# Nanobody mutations against a Burkholderiales cupin protein

The target is an (S)-ureidoglycine aminohydrolase cupin domain-containing protein from Burkholderiales.

Target sequence: MSKLIRIETQDLSRAKSGKPSRPISGNTTYLTLESFTASNDQLSSGVWEATAGSFRSNCAGYVEFCHILEGRCRVVDPDGTSHSFAAGDSFVLPEGFTGHWEVDERVKKVFFIAQTNSSGA

Starting nanobody, numbered sequentially along the chain: EVQLVESGGGVVQPGGSLRLSCAASGFTFSDLQQSWVRQAPGKGPEWVSRISKSGSGSYYADSVKGRFTISRDNSKNTLYLQMNSLRPEDTALYYCARWSLMDPMDTSSSQGTLVTVSS

A model of the two together, with the target as the first chain:
Amino acid sequence: MSKLIRIETQDLSRAKSGKPSRPISGNTTYLTLESFTASNDQLSSGVWEATAGSFRSNCAGYVEFCHILEGRCRVVDPDGTSHSFAAGDSFVLPEGFTGHWEVDERVKKVFFIAQTNSSGA
Amino acid sequence: EVQLVESGGGVVQPGGSLRLSCAASGFTFSDLQQSWVRQAPGKGPEWVSRISKSGSGSYYADSVKGRFTISRDNSKNTLYLQMNSLRPEDTALYYCARWSLMDPMDTSSSQGTLVTVSS
């Protein structure tokens, strides 16, 4: 029987660090801690934290639900439309989203990712 | 230093086959999902395929389903793409990429390998 899985959002000592491969400005670094994965990595959930800066995004082959716990960011559509988010805000990055992030203050979010493309796997 | 080195590209006629390889170094290959991304002349990058960390799950863009097969050998730190029934619209520079939550098309450590499908 499966049990509920708590998403760890405070103790990031086991989180993996990284840097965006397509930065725009600043020296953004991020920490990612996955609390849940399933279905051959098709599903994942956890917490992500990033320092101020900006970088490009591309949601190729997945959809992402985001809920901001702390900080402030903007997410900019490919057409240039800017959307502001702060603690308590939620949004979805649909499959194929090719906009960019502007992290204004160190931001922390909970995420759930579902991969969308499959063929007989 | 992370490196991803693609090989196996070339010129092939429509209906032909190629097998691409990607040799990875500078990170723990088995910890990450891997993907293939392509970029046709004058177009933006297009996700082609993704494979789970163990290699047990594979996923494809609709445009290549049934024609392409992704695989990996974690003991050799190598990612593969078998491309069959190639079409002129498959002409592109093919990159292998590490999949990550924030950067699922991270091609910054790769140069790509060119595939040209023409009669």

All structures and effects on binding described here are computed predictions rather than measurements.

## D31->P

Q: Suppose we introduce D31->P into the nanobody's CDR1 loop. What happens to binding?

A: Predicted binding decreases, so the start remains the current lead. Neither design is placed reliably on the target, leaving no contacts to explain why.

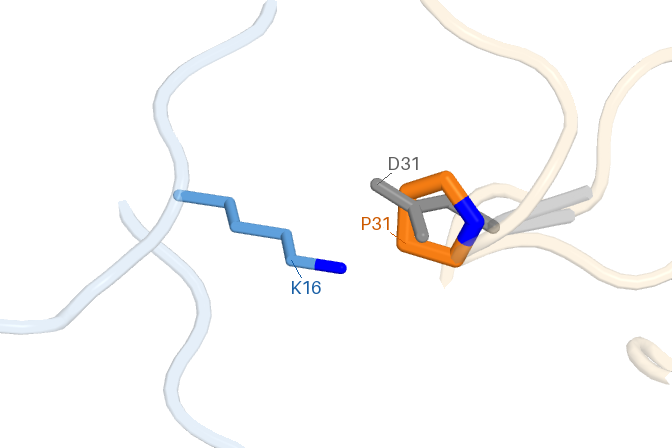
D31->P beside target K16, with the old side chain gray, the new one orange and the target blue. In every panel, a dashed line is a polar contact in that particular model; some don't hold up in repeat predictions, and the text doesn't count them.

## K53->Y and W99->Y

Q: Would K53->Y in CDR2 with W99->Y in CDR3 help or hurt the interaction?

A: Hurt, the prediction says, and both are dropped. The binding mode is still uncertain, and neither mutation can be blamed individually.

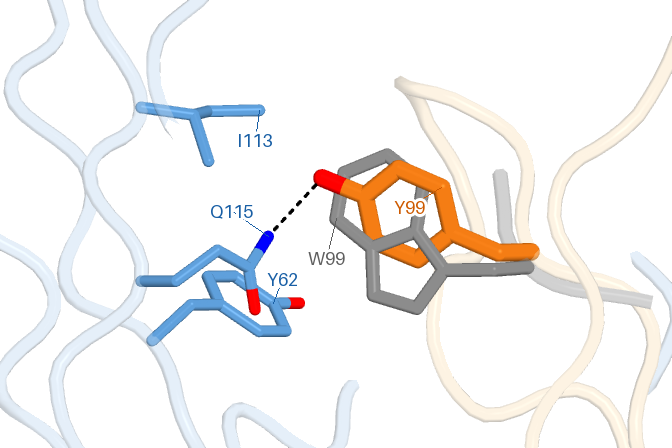
W99->Y with target Y62, I113 and Q115.

## L101->I

Q: Where does L101->I, in CDR3, stand relative to the current lead?

A: Ahead in predicted binding, and it becomes the current lead. The nanobody now adopts a well-defined position, with I101 against target F111 and I113. Isoleucine branches closer to the backbone than leucine, which may fit this hydrophobic strand surface better.

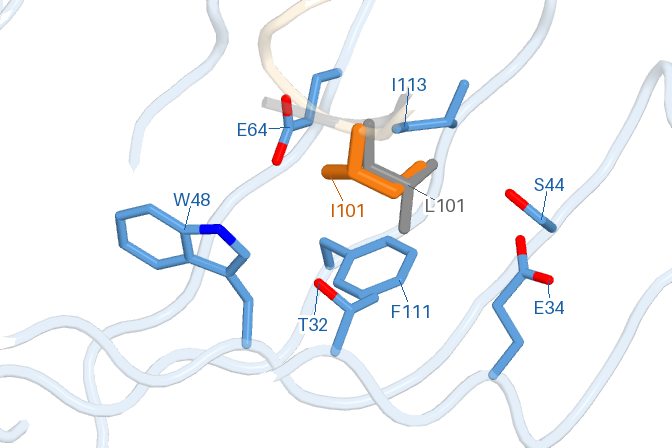
L101->I with target residues including F111 and I113.

## R50->K, S56->H and G57->Y

Q: Is a design with R50->K, S56->H and G57->Y, around CDR2, worth synthesizing for tighter binding?

A: No, it is predicted to bind far worse. In the lead, R50 rests on target Q115, S56 hydrogen-bonds to target N40, and G57 grazes that asparagine. The mutant has no reliable placement; shorter reach at 50 or crowding at 56 and 57 could contribute.

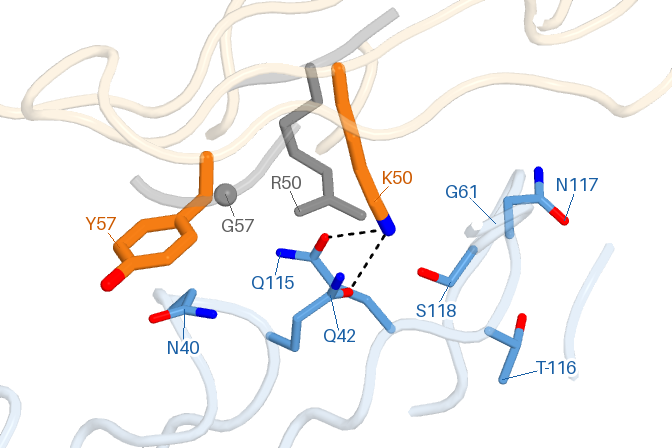
R50->K and G57->Y with target residues including N40, Q42 and Q115.

## K53->H

Q: What happens to binding if we introduce K53->H?

A: Modelled binding decreases. K53 forms a salt bridge with target E34 and lies against target D41, whereas the histidine design finds no convincing orientation. Shorter and mostly neutral, histidine probably suits this acidic patch less well.

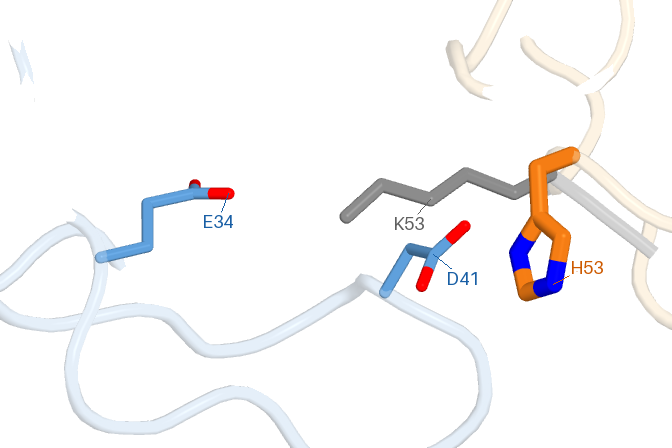
K53->H with target E34 and D41.

## P104->Y and D106->W

Q: Would P104->Y and D106->W, both in CDR3, help or hurt?

A: They are predicted to help, and both join the current lead. P104 touches target Y62; Y104 also reaches target W48, E64 and I113, hydrogen-bonding to E64 and K109. Its ring and hydroxyl plausibly suit this mix of hydrophobic and charged residues. W106, like the aspartate, contacts target S21. The nanobody shifts, bringing framework V37 and P45 against target A60 and N58 but losing the salt bridge from D31 to target K16.

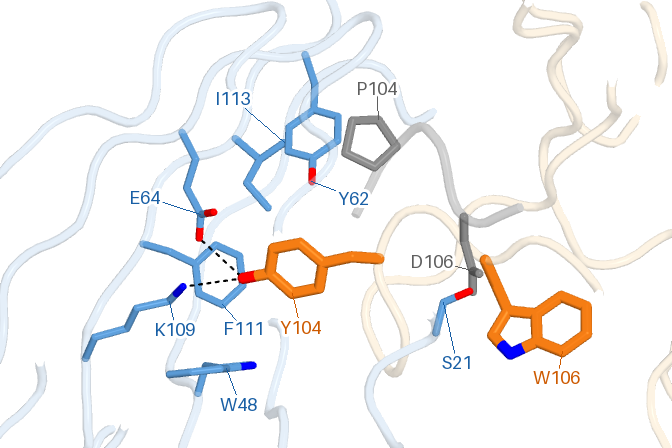
P104->Y and D106->W near target S21, W48, Y62 and E64, with the old binder overlaid on the new pose.

## Q34->M, Y104->P and W106->D

Q: Where does a design with Q34->M, Y104->P and W106->D stand?

A: Behind the current lead in predicted binding. Binder position 34 makes no consistent target contact either way. Proline sits on target N58, A60 and Y62 without tyrosine's hydrogen bonds, and D106 only brushes target S21. The nanobody shifts again, and undoing the previous pair probably accounts for the loss.

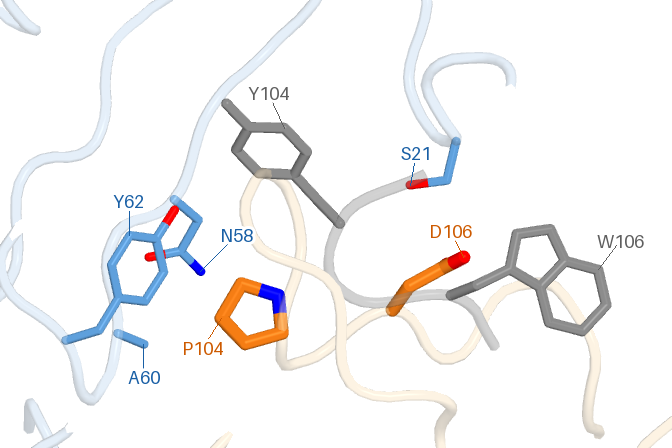
Y104->P and W106->D near target S21, N58, A60 and Y62, with the old binder overlaid on the new pose.

## M102->H

Q: Is M102->H, in CDR3, worth making if we want tighter binding?

A: Not on this lead, where predicted binding falls sharply. M102 lies against target K16, while histidine contacts target W48 and F111 and hydrogen-bonds to E64. In the lead, Y104 also uses target W48 and E64, so the two rings may compete. The framework contacts with target A60 and N58 disappear.

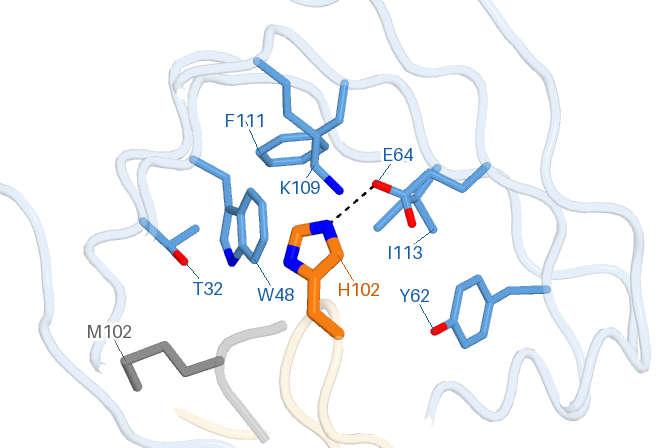
M102->H near target W48, E64 and F111, with the old binder overlaid on the new pose.

## W106->D

Q: Suppose we introduce W106->D alone. What happens?

A: Computed binding drops steeply, so W106 stays. Aspartate scarcely reaches target S21, and the framework loses contact with target N58, A60 and T98. Tryptophan's bulk appears to support the arrangement adopted with Y104.

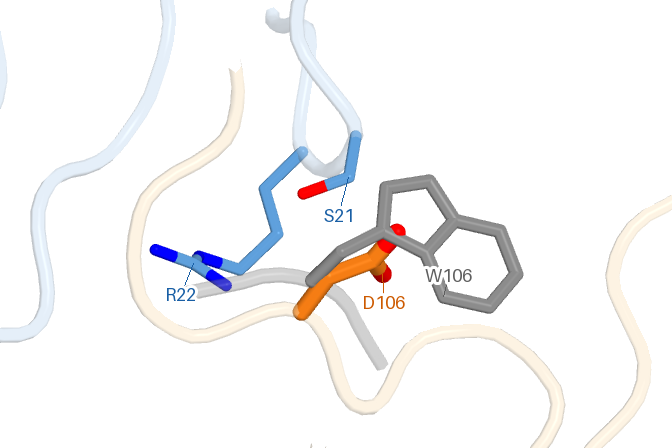
W106->D with target S21 and R22.

## M102->H, Y104->P and W106->D

Q: Would combining M102->H, Y104->P and W106->D help or hurt?

A: Help, according to the prediction, and this becomes the current lead. The nanobody shifts, and residue 102 leaves target K16 to nestle among target W48, F55, S57 and W101. The histidine hydrogen-bonds to target S57 and K109, and its backbone to target R22, N58 and Y62. P104 rests on target N58, A60 and Y62, D106 contacts target S21, and D31 regains its salt bridge.

Each of these mutations has already appeared in a losing design. A likely explanation is that removing tyrosine makes room for histidine to settle into the aromatic pocket.

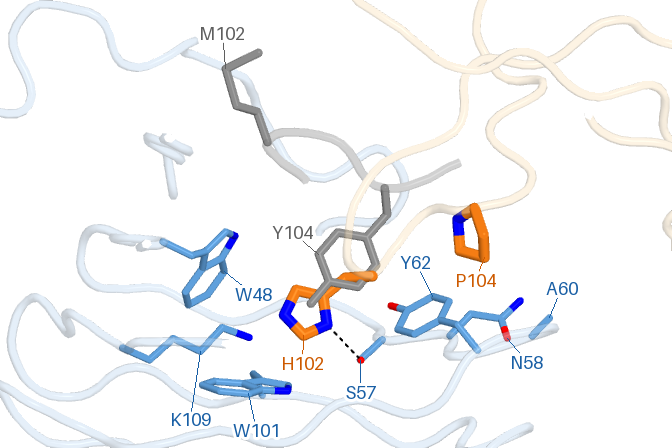
M102->H and Y104->P near target W48, S57, Y62 and K109, with the old binder overlaid on the new pose.

## R50->Q, K53->R and G57->Y

Q: How does a design with R50->Q, K53->R and G57->Y compare with the current lead?

A: It falls far behind in predicted binding. Q50 hydrogen-bonds to target Q115 but lacks arginine's bonds to target Q42 and N117. R53 preserves the salt bridges to target E34 and D41, and Y57 leans on target N40. Losing R50 is thus a plausible cause, though it is not isolated.

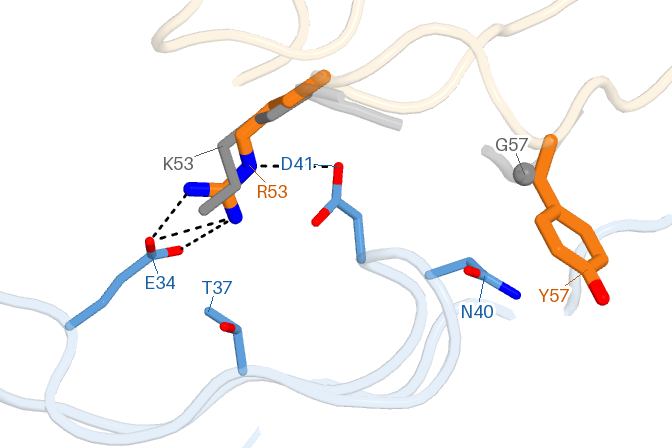
K53->R and G57->Y with target E34, T37, N40 and D41.

## S56->L, G57->A and P104->A

Q: Is a design with S56->L, G57->A and P104->A worth synthesizing?

A: No, expected binding is much weaker. Residue 56 still only skims target N40, while A57 makes fuller contact there. A104 gains a backbone hydrogen bond with target N58 but loses proline's packing on N58 and A60. H102 also loses target R22 and F55, suggesting that proline's rigidity helps position the loop.

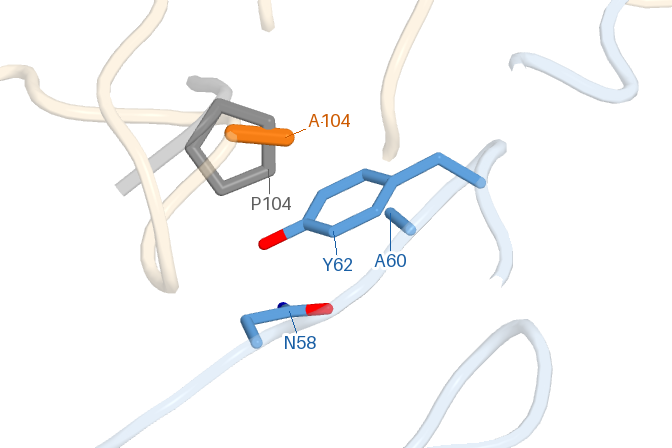
P104->A with target N58, A60 and Y62.

## R50->L and S52->L

Q: What happens to binding with R50->L and S52->L?

A: Predicted binding decreases greatly, and no dependable placement remains. In the lead, R50 hydrogen-bonds to target Q42 and N117, and little S52 fits against target N40 and D41. Leucines probably match this polar surface poorly.

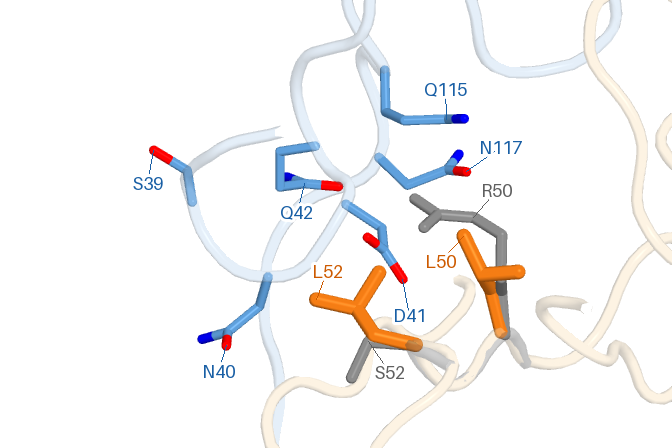
R50->L and S52->L near target N40, D41, Q42 and N117, with the variant overlaid on the earlier pose.

## K53->S

Q: Would K53->S help or hurt?

A: It is predicted to hurt badly. Serine hydrogen-bonds to target D41 but gives up the salt bridges to target E34 and D41. A neutral hydrogen bond seems a poor substitute for positive charge here.

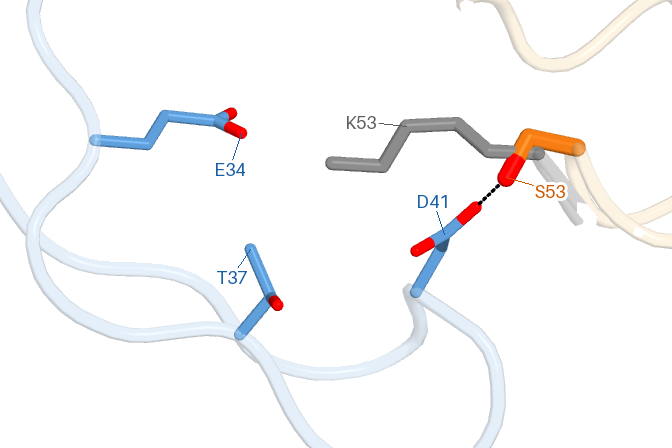
K53->S with target E34, T37 and D41.

## K53->N

Q: Where does K53->N stand relative to the current lead?

A: Far behind in modelled binding. Asparagine hardly meets target D41, and R50 loses its bond to target Q42. New contacts elsewhere apparently cannot offset the missing salt bridges.

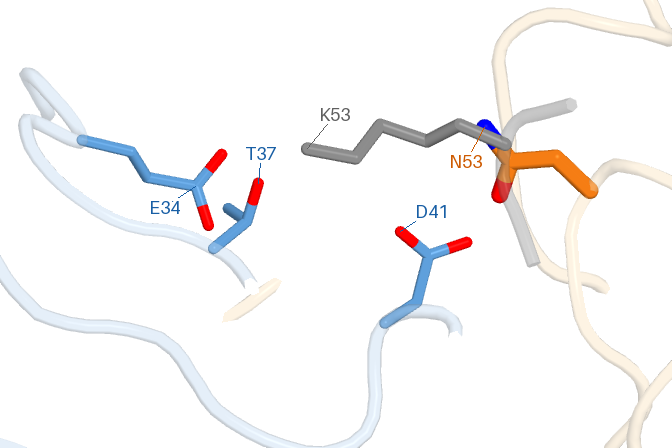
K53->N with target E34, T37 and D41.

## K53->F and I101->F

Q: Is K53->F with I101->F worth making for tighter binding?

A: No, it is predicted to bind far worse, with no trustworthy orientation. F53 removes the charge facing target E34 and D41, while F101 may be too bulky against target F111 and I113. Their effects cannot be separated.

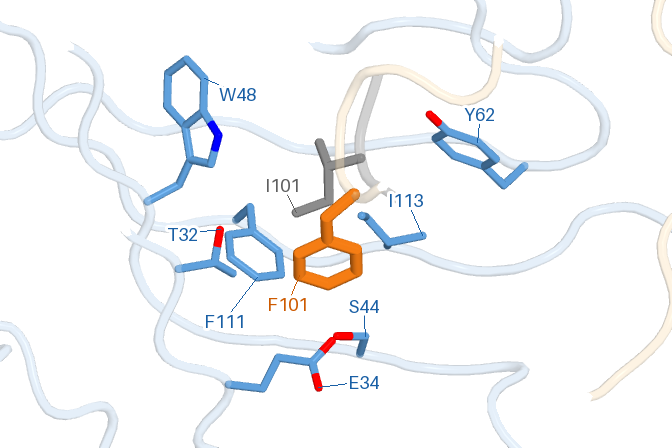
I101->F with target residues including F111 and I113.

## D103->K

Q: Suppose we introduce D103->K in CDR3. What happens to binding?

A: Predicted binding falls sharply. D103 hydrogen-bonds to the side chain and backbone of target S21 and forms a salt bridge with target R22. The lysine design cannot be placed reliably, perhaps because that arginine repels it.

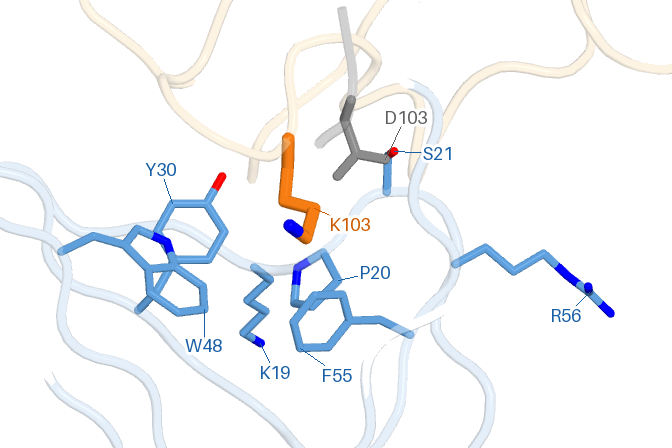
D103->K with target residues including K19, P20 and S21.

## What the target wants from a binder

The best design carries L101->I and M102->H, with a confidently modelled interface and far better predicted binding than the start: EVQLVESGGGVVQPGGSLRLSCAASGFTFSDLQQSWVRQAPGKGPEWVSRISKSGSGSYYADSVKGRFTISRDNSKNTLYLQMNSLRPEDTALYYCARWSIHDPMDTSSSQGTLVTVSS

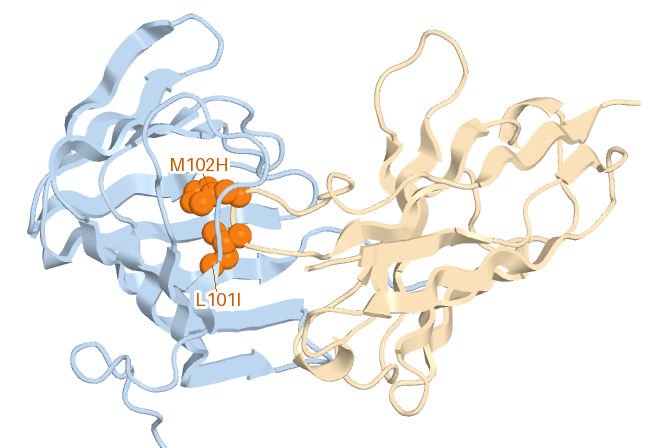
The whole final complex, with the target pale blue, the binder pale orange and side chains that differ from the start as orange spheres.

In CDR3, the predictions favor isoleucine at 101 against target F111 and I113, and histidine at 102 to combine packing with hydrogen bonds in the aromatic pocket. They also favor acidic D103 beside target S21 and R22, and apparently proline at 104. W99 adds packing on target Y62, I113 and Q115.

Around CDR2, they favor a long, positive side chain at 53 for target E34 and D41. Arginine at 50 and small residues at 52, 56 and 57 also look preferable, although that evidence comes only from combined mutations. In CDR1, D31 pairs with target K16.

For predicted binding, avoid neutral residues at 53, lysine at 103 and proline at 31. Choose positions 102, 104 and 106 together: H102 is favored alongside P104 and D106, but strongly disfavored alongside Y104 and W106.